User: The target is a DUF4333 domain-containing protein from Streptomyces, possibly just one domain of it, and the design is an 85-residue minibinder.

Target: MLEADASPAAGAAFSEQLEYELRGRTLKMAGAPGATTATCPDGLESSKGTTTTCSVTYDGLKVEWTVRIGDNAAWSDQYVQYEATPNSGILTRDGVARLLYGNYSTMDYALCNDIPAAALVPLNTESKYRCEIVFPGKQPTGYASPVRATEAGPRAA

Starting design: MKVEWSEELEELFEEVKEVFKKHGLRVKVIDDDDDDFIVIISPLEEYPGDGWVMVKNVKSLEELEKFFKKVLKYLLEKDKEEEKR

Computed backbone of the complex, before any changes:
Amino acid sequence: MLEADASPAAGAAFSEQLEYELRGRTLKMAGAPGATTATCPDGLESSKGTTTTCSVTYDGLKVEWTVRIGDNAAWSDQYVQYEATPNSGILTRDGVARLLYGNYSTMDYALCNDIPAAALVPLNTESKYRCEIVFPGKQPTGYASPVRATEAGPRAA
Amino acid sequence: MKVEWSEELEELFEEVKEVFKKHGLRVKVIDDDDDDFIVIISPLEEYPGDGWVMVKNVKSLEELEKFFKKVLKYLLEKDKEEEKR
Repeated sequence: MLEADASPAAGAAFSEQLEYELRGRTLKMAGAPGATTATCPDGLESSKGTTTTCSVTYDGLKVEWTVRIGDNAAWSDQYVQYEATPNSGILTRDGVARLLYGNYSTMDYALCNDIPAAALVPLNTESKYRCEIVFPGKQPTGYASPVRATEAGPRAA
Repeated sequence: MKVEWSEELEELFEEVKEVFKKHGLRVKVIDDDDDDFIVIISPLEEYPGDGWVMVKNVKSLEELEKFFKKVLKYLLEKDKEEEKR
């Protein structure tokens, strides 16, 4: 499980808690360890209907999250629901490697094009990065399938 | 840490990294909480549109050591062939 470092102190402002949450969600999207920072507007209130944009970086790549604050949770008035949508996805070489390991435990190896250490890509759609899975005793065919970034991490198309 | 590398294996990995670097290649090992390893091989220089990445699953320390020795032997033999030209 990828988690952001430096969780907020007890009693931290709502914006600091949201920043920590969005760093974690951005790490999950990248699928690999990396340095994150997050900035939400100063003085952000947890009032219902508030809409704002928070900026999160992953290893220097910038993702903007559009955040909408909702009601208190049905099970506690101490917790606030929110929705957040990123403007971009992130694919990482390590994240794709972890995806392939998790999906194809019996593969001999995979061959991909030049996935960089990290890249911004359109979210939830096929990227230009493609991988072919080669099983034991087989040879590469040259047919590779795209990978895509999702909020839950990289996925095969 | 659930899997510990011997000093001999660590030294072998350092040699592999050095020989790969001489050949313009990066090798990285992801050591998760299991006994399994993910080996990632890619060119050192970033070449949009003309590069490649290889990902290999390795299921034990013994297999990792065998893989390192195999690729090291291959690359060192290629070095000797290039010197003869």

How does the binder sit?

Advisor: Every structure and change in binding described here is computed, not measured. Residues numbered 93 and above belong to the target, and lower ones to the binder.

The binder's third strand pairs with a target strand, through backbone hydrogen bonds from Val53 to Cys112 and from Val55 to Ala110. Ile30, Ile38, Ile40 and Val55 lie against the target helix running from Arg93 to Tyr101. Binder residues Lys28, Asp32 and Lys56 form salt bridges with the target's Asp94, Arg98 and Asp108, respectively.

User: Is predicted binding diminished in the p.Pro48Arg candidate?

Advisor: No, it is enhanced, and this candidate becomes the incumbent, the best design so far. The loop proline makes no steady target contact, whereas arginine rests against the target's Asp114. Binder residues Pro43 and Val53 also reach Asp114, and Ser42 gains a hydrogen bond to Arg93, so the benefit may be spread across this edge.

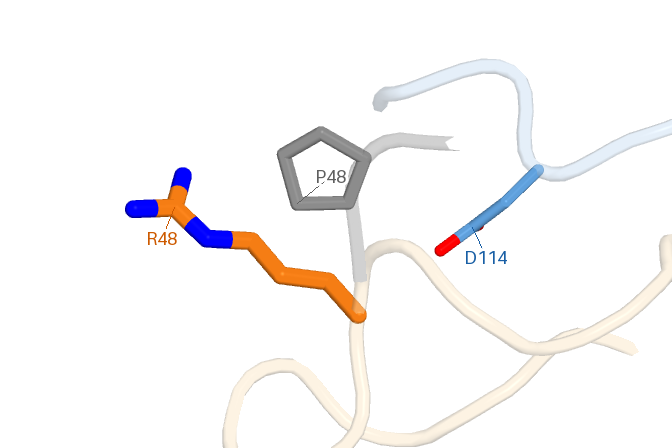
p.Pro48Arg near target Asp114, with the old binder laid onto the new pose, the old side chain gray, the new one orange and target residues blue. Dashes in these pictures mark polar contacts in a single prediction; the description keeps to bonds found in a majority of the models.

User: Hypothetically, would p.Val55Ala make the binder worse or better?

Advisor: Far worse, by prediction, so valine stays. Alanine keeps the third strand's backbone bond to Ala110 but loses valine's contact with the target's Ala97 and Leu100. A lone methyl group probably leaves this hydrophobic spot underfilled.

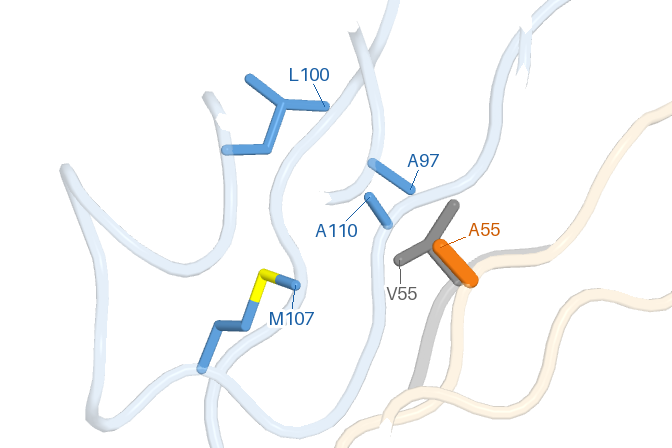
p.Val55Ala with target Ala97, Leu100, Met107 and Ala110.

User: Is modelled binding worse or better with p.Arg26Tyr?

Advisor: Worse, so the substitution is dropped. On the first strand, Arg26 sits near the like charge of the target's Arg93, and tyrosine replaces that with a packing contact. This looks favorable locally, but the Asp32 salt bridge to Arg98 and the Pro43 contact with Asp114 disappear, which may outweigh it.

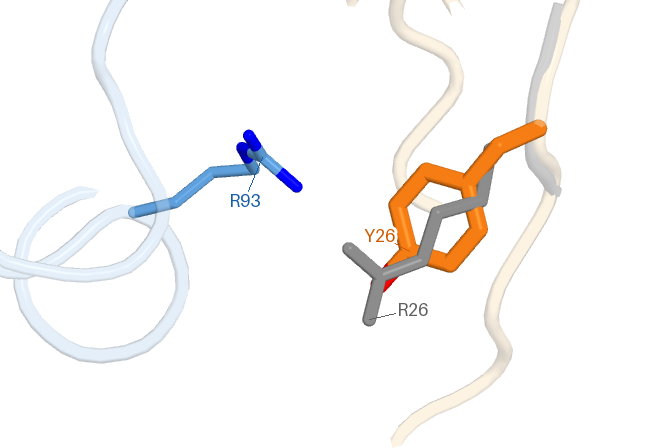
p.Arg26Tyr with target Arg93.

User: Tell me whether p.Arg48Gln is expected to gain or lose affinity.

Advisor: Neither; predicted affinity is about the same, and arginine stays. Glutamine has no steady hold on the target, and the binder's Ser42 and Pro43 lose their contacts with Arg93 and Asp114. Those contacts alone therefore seem not to explain arginine's advantage over proline.

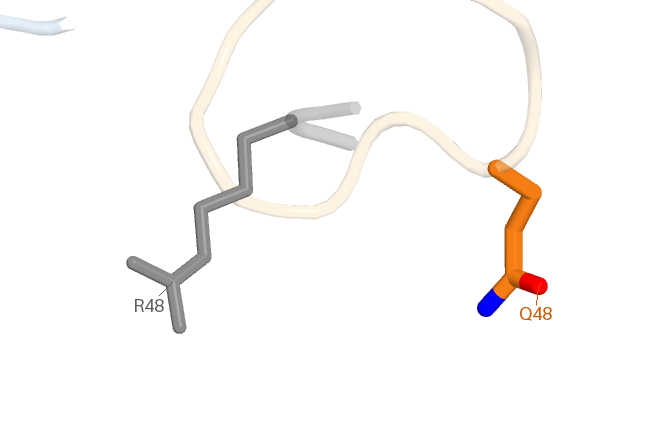
p.Arg48Gln, with the old binder laid onto the new pose and no target residue close enough to draw.

User: Is computed binding diminished with p.Asp36Arg?

Advisor: Yes, diminished, and the incumbent stands. On the second strand, both residues touch and hydrogen-bond to the target's Tyr101, and arginine also reaches Ser105. However, the binder's Val55 loses Leu100, and the hydrogen bonds of Lys56 and Asn57 rearrange. The longer, positive side chain may disturb the neighboring strand's fit.

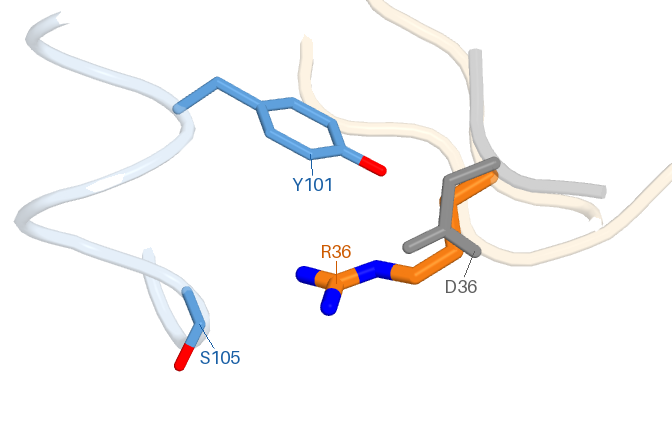
p.Asp36Arg with target Tyr101 and Ser105.

User: Would p.Arg48Lys hypothetically make binding worse or better?

Advisor: Worse in the model, so arginine remains. Lysine keeps the charge but makes no steady target contact. The binder's Ser42 loses Arg93, and Asp32 trades its Arg98 salt bridge for Tyr101. Positive charge alone seems insufficient here, though the contacts do not clearly explain why lysine fares worse than glutamine.

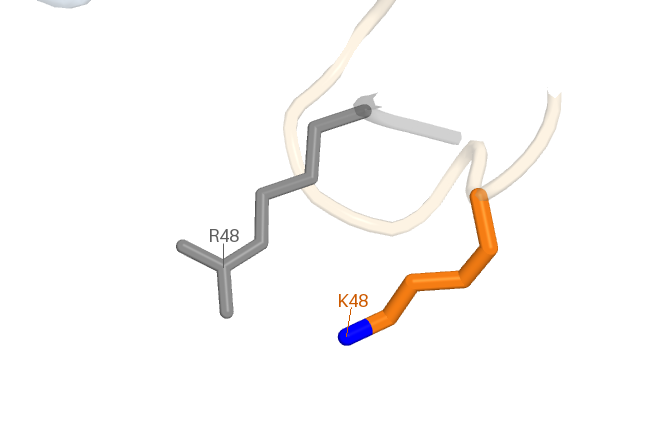
p.Arg48Lys, with the old binder laid onto the new pose and no target residue near enough to show.

User: Is predicted binding worse or better with p.Asp32Met?

Advisor: Better, making this the incumbent. The first-strand position gives up its salt bridge to the target's Arg98 and lies against Tyr101 instead. A flexible, nonpolar side chain on an aromatic ring may be worth more than an ion pair competing with water. The binder's Glu46 also gains a salt bridge to Arg93 and touches Pro116, while Gly49 loses a hydrogen bond to Asp114.

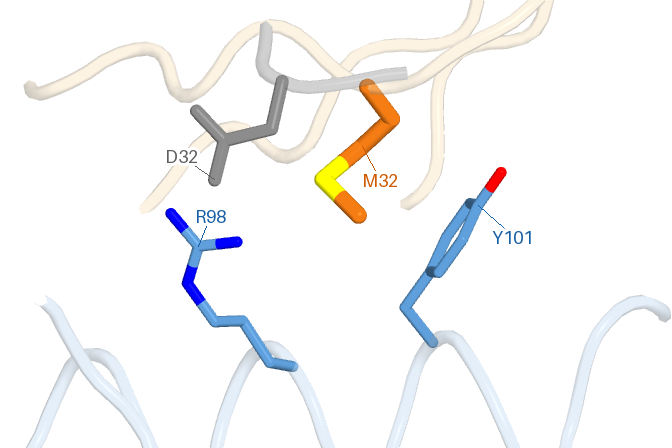
p.Asp32Met with target Arg98 and Tyr101.

User: Tell me whether p.Lys56Trp gains or loses affinity in the model.

Advisor: Neither; predicted affinity is essentially unchanged, so lysine stays. Tryptophan keeps this third-strand position against the target's Tyr109 but loses lysine's salt bridge and hydrogen bond to Asp108. Elsewhere, the binder's Arg48 engages Asp114 and Pro116 as Glu46 lets go. The bonds to Asp108 appear dispensable or compensated.

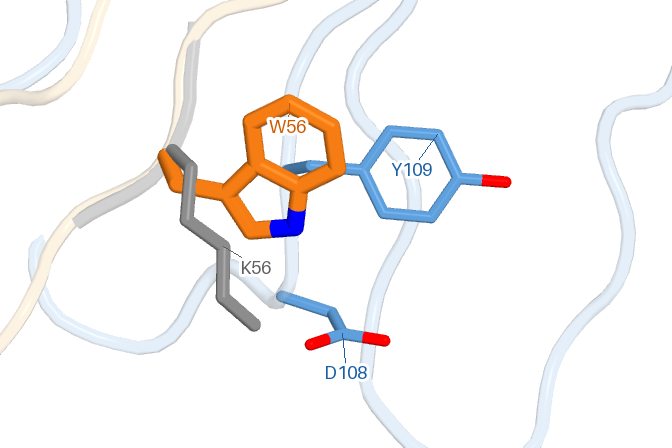
p.Lys56Trp with target Asp108 and Tyr109.

User: Is expected binding diminished with p.Lys56Gln?

Advisor: No, it is undiminished, but no better, so the incumbent holds. Glutamine also keeps Tyr109 and loses Asp108, while Arg48 again gains contacts as Glu46 loses them. Three quite different side chains fare alike, suggesting that position 56 needs neither charge nor a ring.

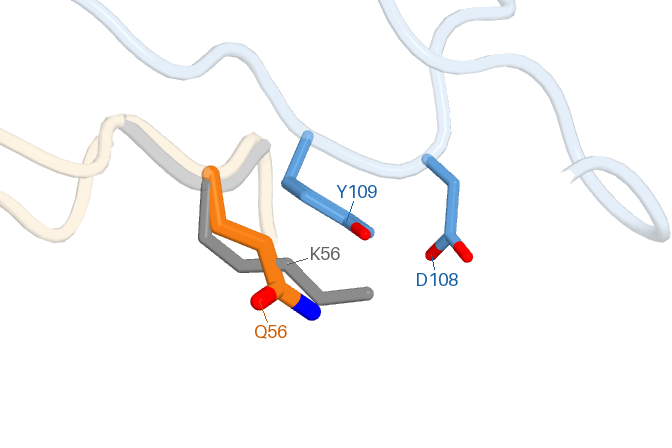
p.Lys56Gln with target Asp108 and Tyr109.

User: Hypothetically, is the binder worse or better off with p.Ile30Val?

Advisor: Worse, by prediction, and isoleucine is kept. From the first strand, Ile30 presses against the target's Asp94, whereas valine only grazes Arg98. The binder's Lys28 also stops packing against Asp94. With one carbon fewer, valine probably falls short of the helix.

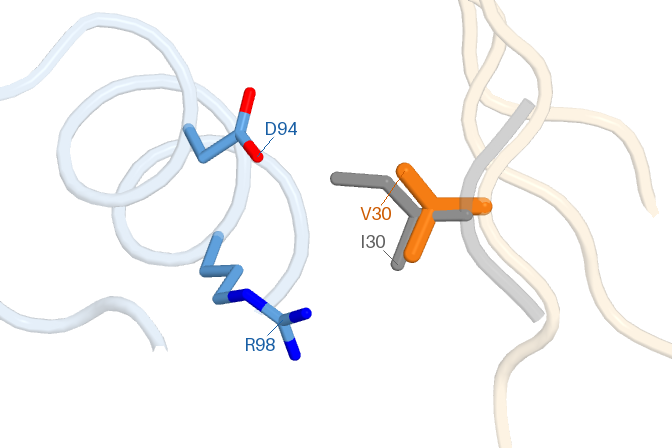
p.Ile30Val with target Asp94 and Arg98.

User: Is computed binding worse or better with p.Asn57Met?

Advisor: Better, and this candidate becomes the incumbent. Both residues touch the target's Tyr101 and Met107. Asparagine's hydrogen bond to the Tyr104 backbone gives way to a backbone bond with Asp108, extending the strand pairing. A nonpolar side chain plausibly suits those aromatic and sulfur-bearing neighbors. The binder's Arg48 also engages Asp114, while Glu46 disengages and Ile38 loses Arg98.

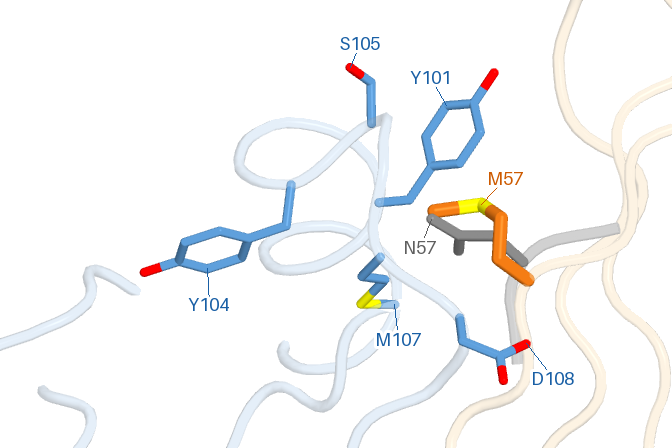
p.Asn57Met with target Tyr101, Tyr104, Ser105, Met107 and Asp108.

User: Tell me whether p.Lys59Arg is predicted to gain or lose affinity.

Advisor: Neither; it is predicted to stay about level, and lysine remains. This loop lysine only brushes the target's Ser105, while arginine hydrogen-bonds to its backbone. Such a bond at the rim probably adds little, since water can serve as well.

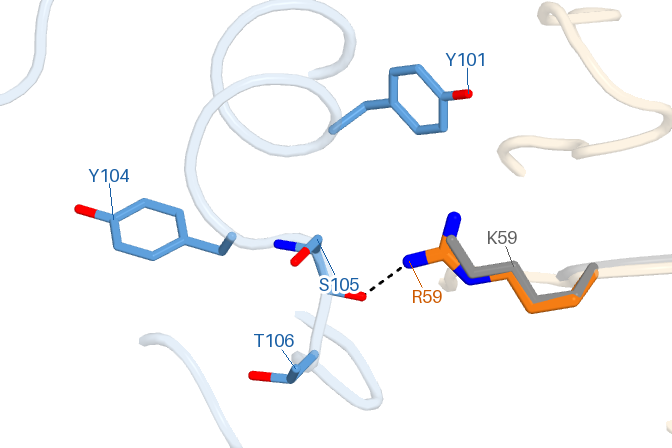
p.Lys59Arg with target Tyr101, Tyr104, Ser105 and Thr106.

User: Is modelled binding diminished with p.Met57Val?

Advisor: No, it is much the same, and methionine stays. Valine preserves the contacts with the target's Tyr101 and Met107 and the backbone bond to Asp108, although the binder's Val55 loses Leu100. Nonpolar character seems to matter more than length here.

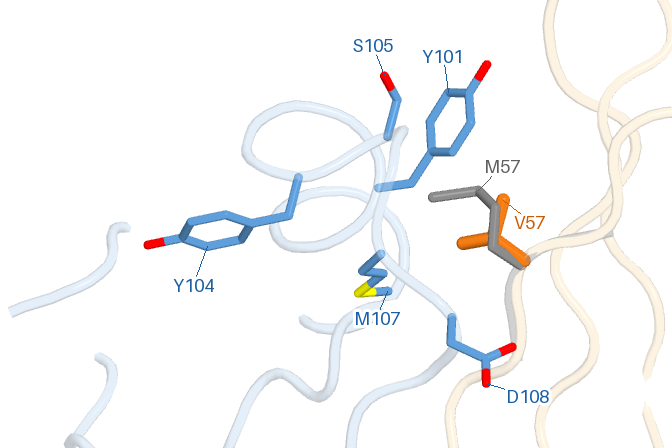
p.Met57Val with target Tyr101, Tyr104, Ser105, Met107 and Asp108.

User: Hypothetically, would p.Ile38Tyr make binding worse or better?

Advisor: Far worse in the prediction, so isoleucine stays. On the second strand, Ile38 fits against the target's Ala97 and Tyr101. The tyrosine candidate cannot be placed on the target with confidence, so its contacts are unknown. A bulky ring may not fit against the helix, but that is conjecture.

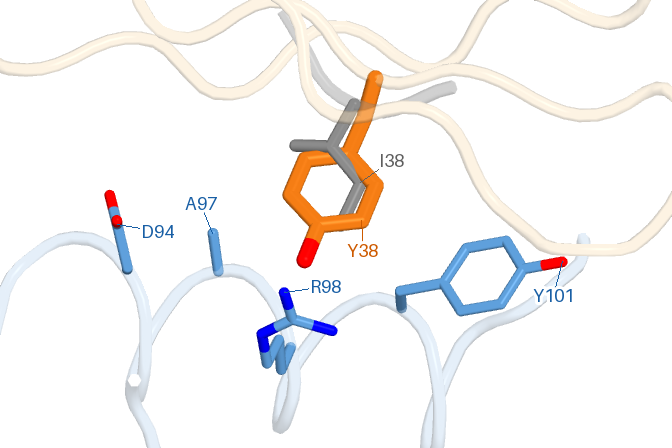
p.Ile38Tyr with target Asp94, Ala97, Arg98 and Tyr101.

User: Is predicted binding worse or better with p.Trp52Gln + p.Val55Met?

Advisor: Better, and both substitutions enter the incumbent. In the binder loop, Trp52 lies against the target's Leu111 and Cys112, which glutamine hardly reaches. Met55 keeps the Ala110 backbone bond and the Ala97 contact, and exchanges Leu100 for Arg93, Val96 and Cys112. Smaller shifts follow elsewhere, including Met32 reaching Arg98 and Ile38 losing Ala97. Fuller packing between the target's helix and strand would fit alanine's poor showing at position 55, but neither substitution is tested alone, so neither can take the credit.

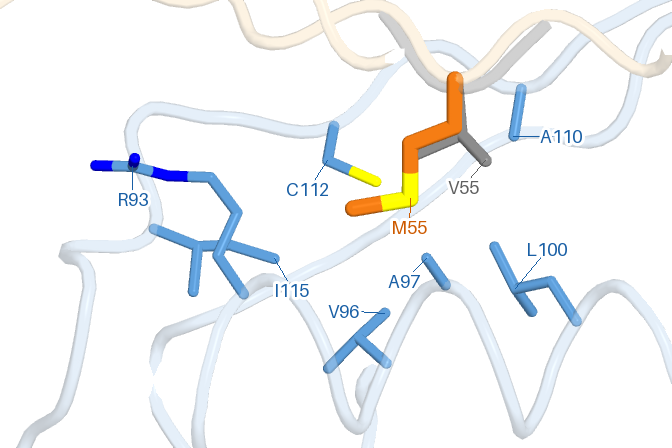
p.Val55Met with target Arg93, Val96, Ala97, Leu100, Ala110, Cys112 and Ile115.

User: Which design is best overall?

Advisor: The one carrying p.Asp32Met + p.Pro48Arg + p.Trp52Gln + p.Val55Met + p.Asn57Met. It is predicted to bind far better than the start, and its interface is modelled with confidence.

Final design: MKVEWSEELEELFEEVKEVFKKHGLRVKVIDMDDDDFIVIISPLEEYRGDGQVMMKMVKSLEELEKFFKKVLKYLLEKDKEEEKR

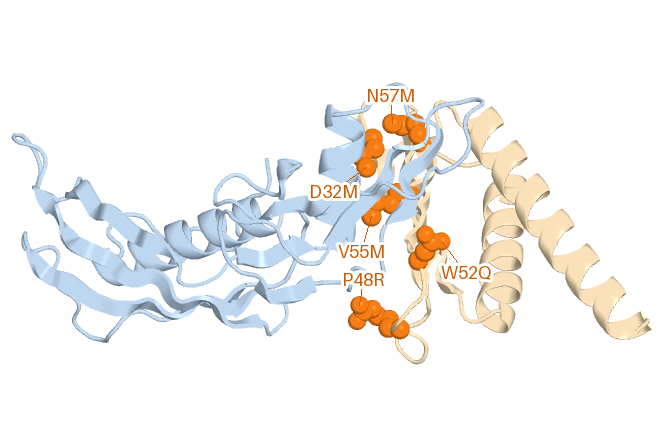
The whole final complex, with the target pale blue, the binder pale orange and side chains that differ from the start as orange spheres.

User: What does this target want from a binder?

Advisor: The predictions favor a strand whose positions 53, 55 and 57 pair with the backbone of the target's Cys112, Ala110 and Asp108, together with nonpolar side chains covering the adjacent helix. On the binder, that means valine or methionine at 55 (the latter seen only alongside Gln52), methionine or valine at 57, methionine at 32 against Tyr101, and isoleucine at 30 and 38. At 48, near the target's Asp114, arginine is favored and glutamine does about as well. Positions 56 and 59 tolerate the substitutions tried.

The predictions most strongly disfavor shrinking position 55 to alanine or enlarging 38 to tyrosine. They also argue against valine at 30, tyrosine at 26, arginine at 36, and lysine or proline at 48. Overall, they favor well-sized nonpolar packing over individual salt bridges or hydrogen bonds at the rim.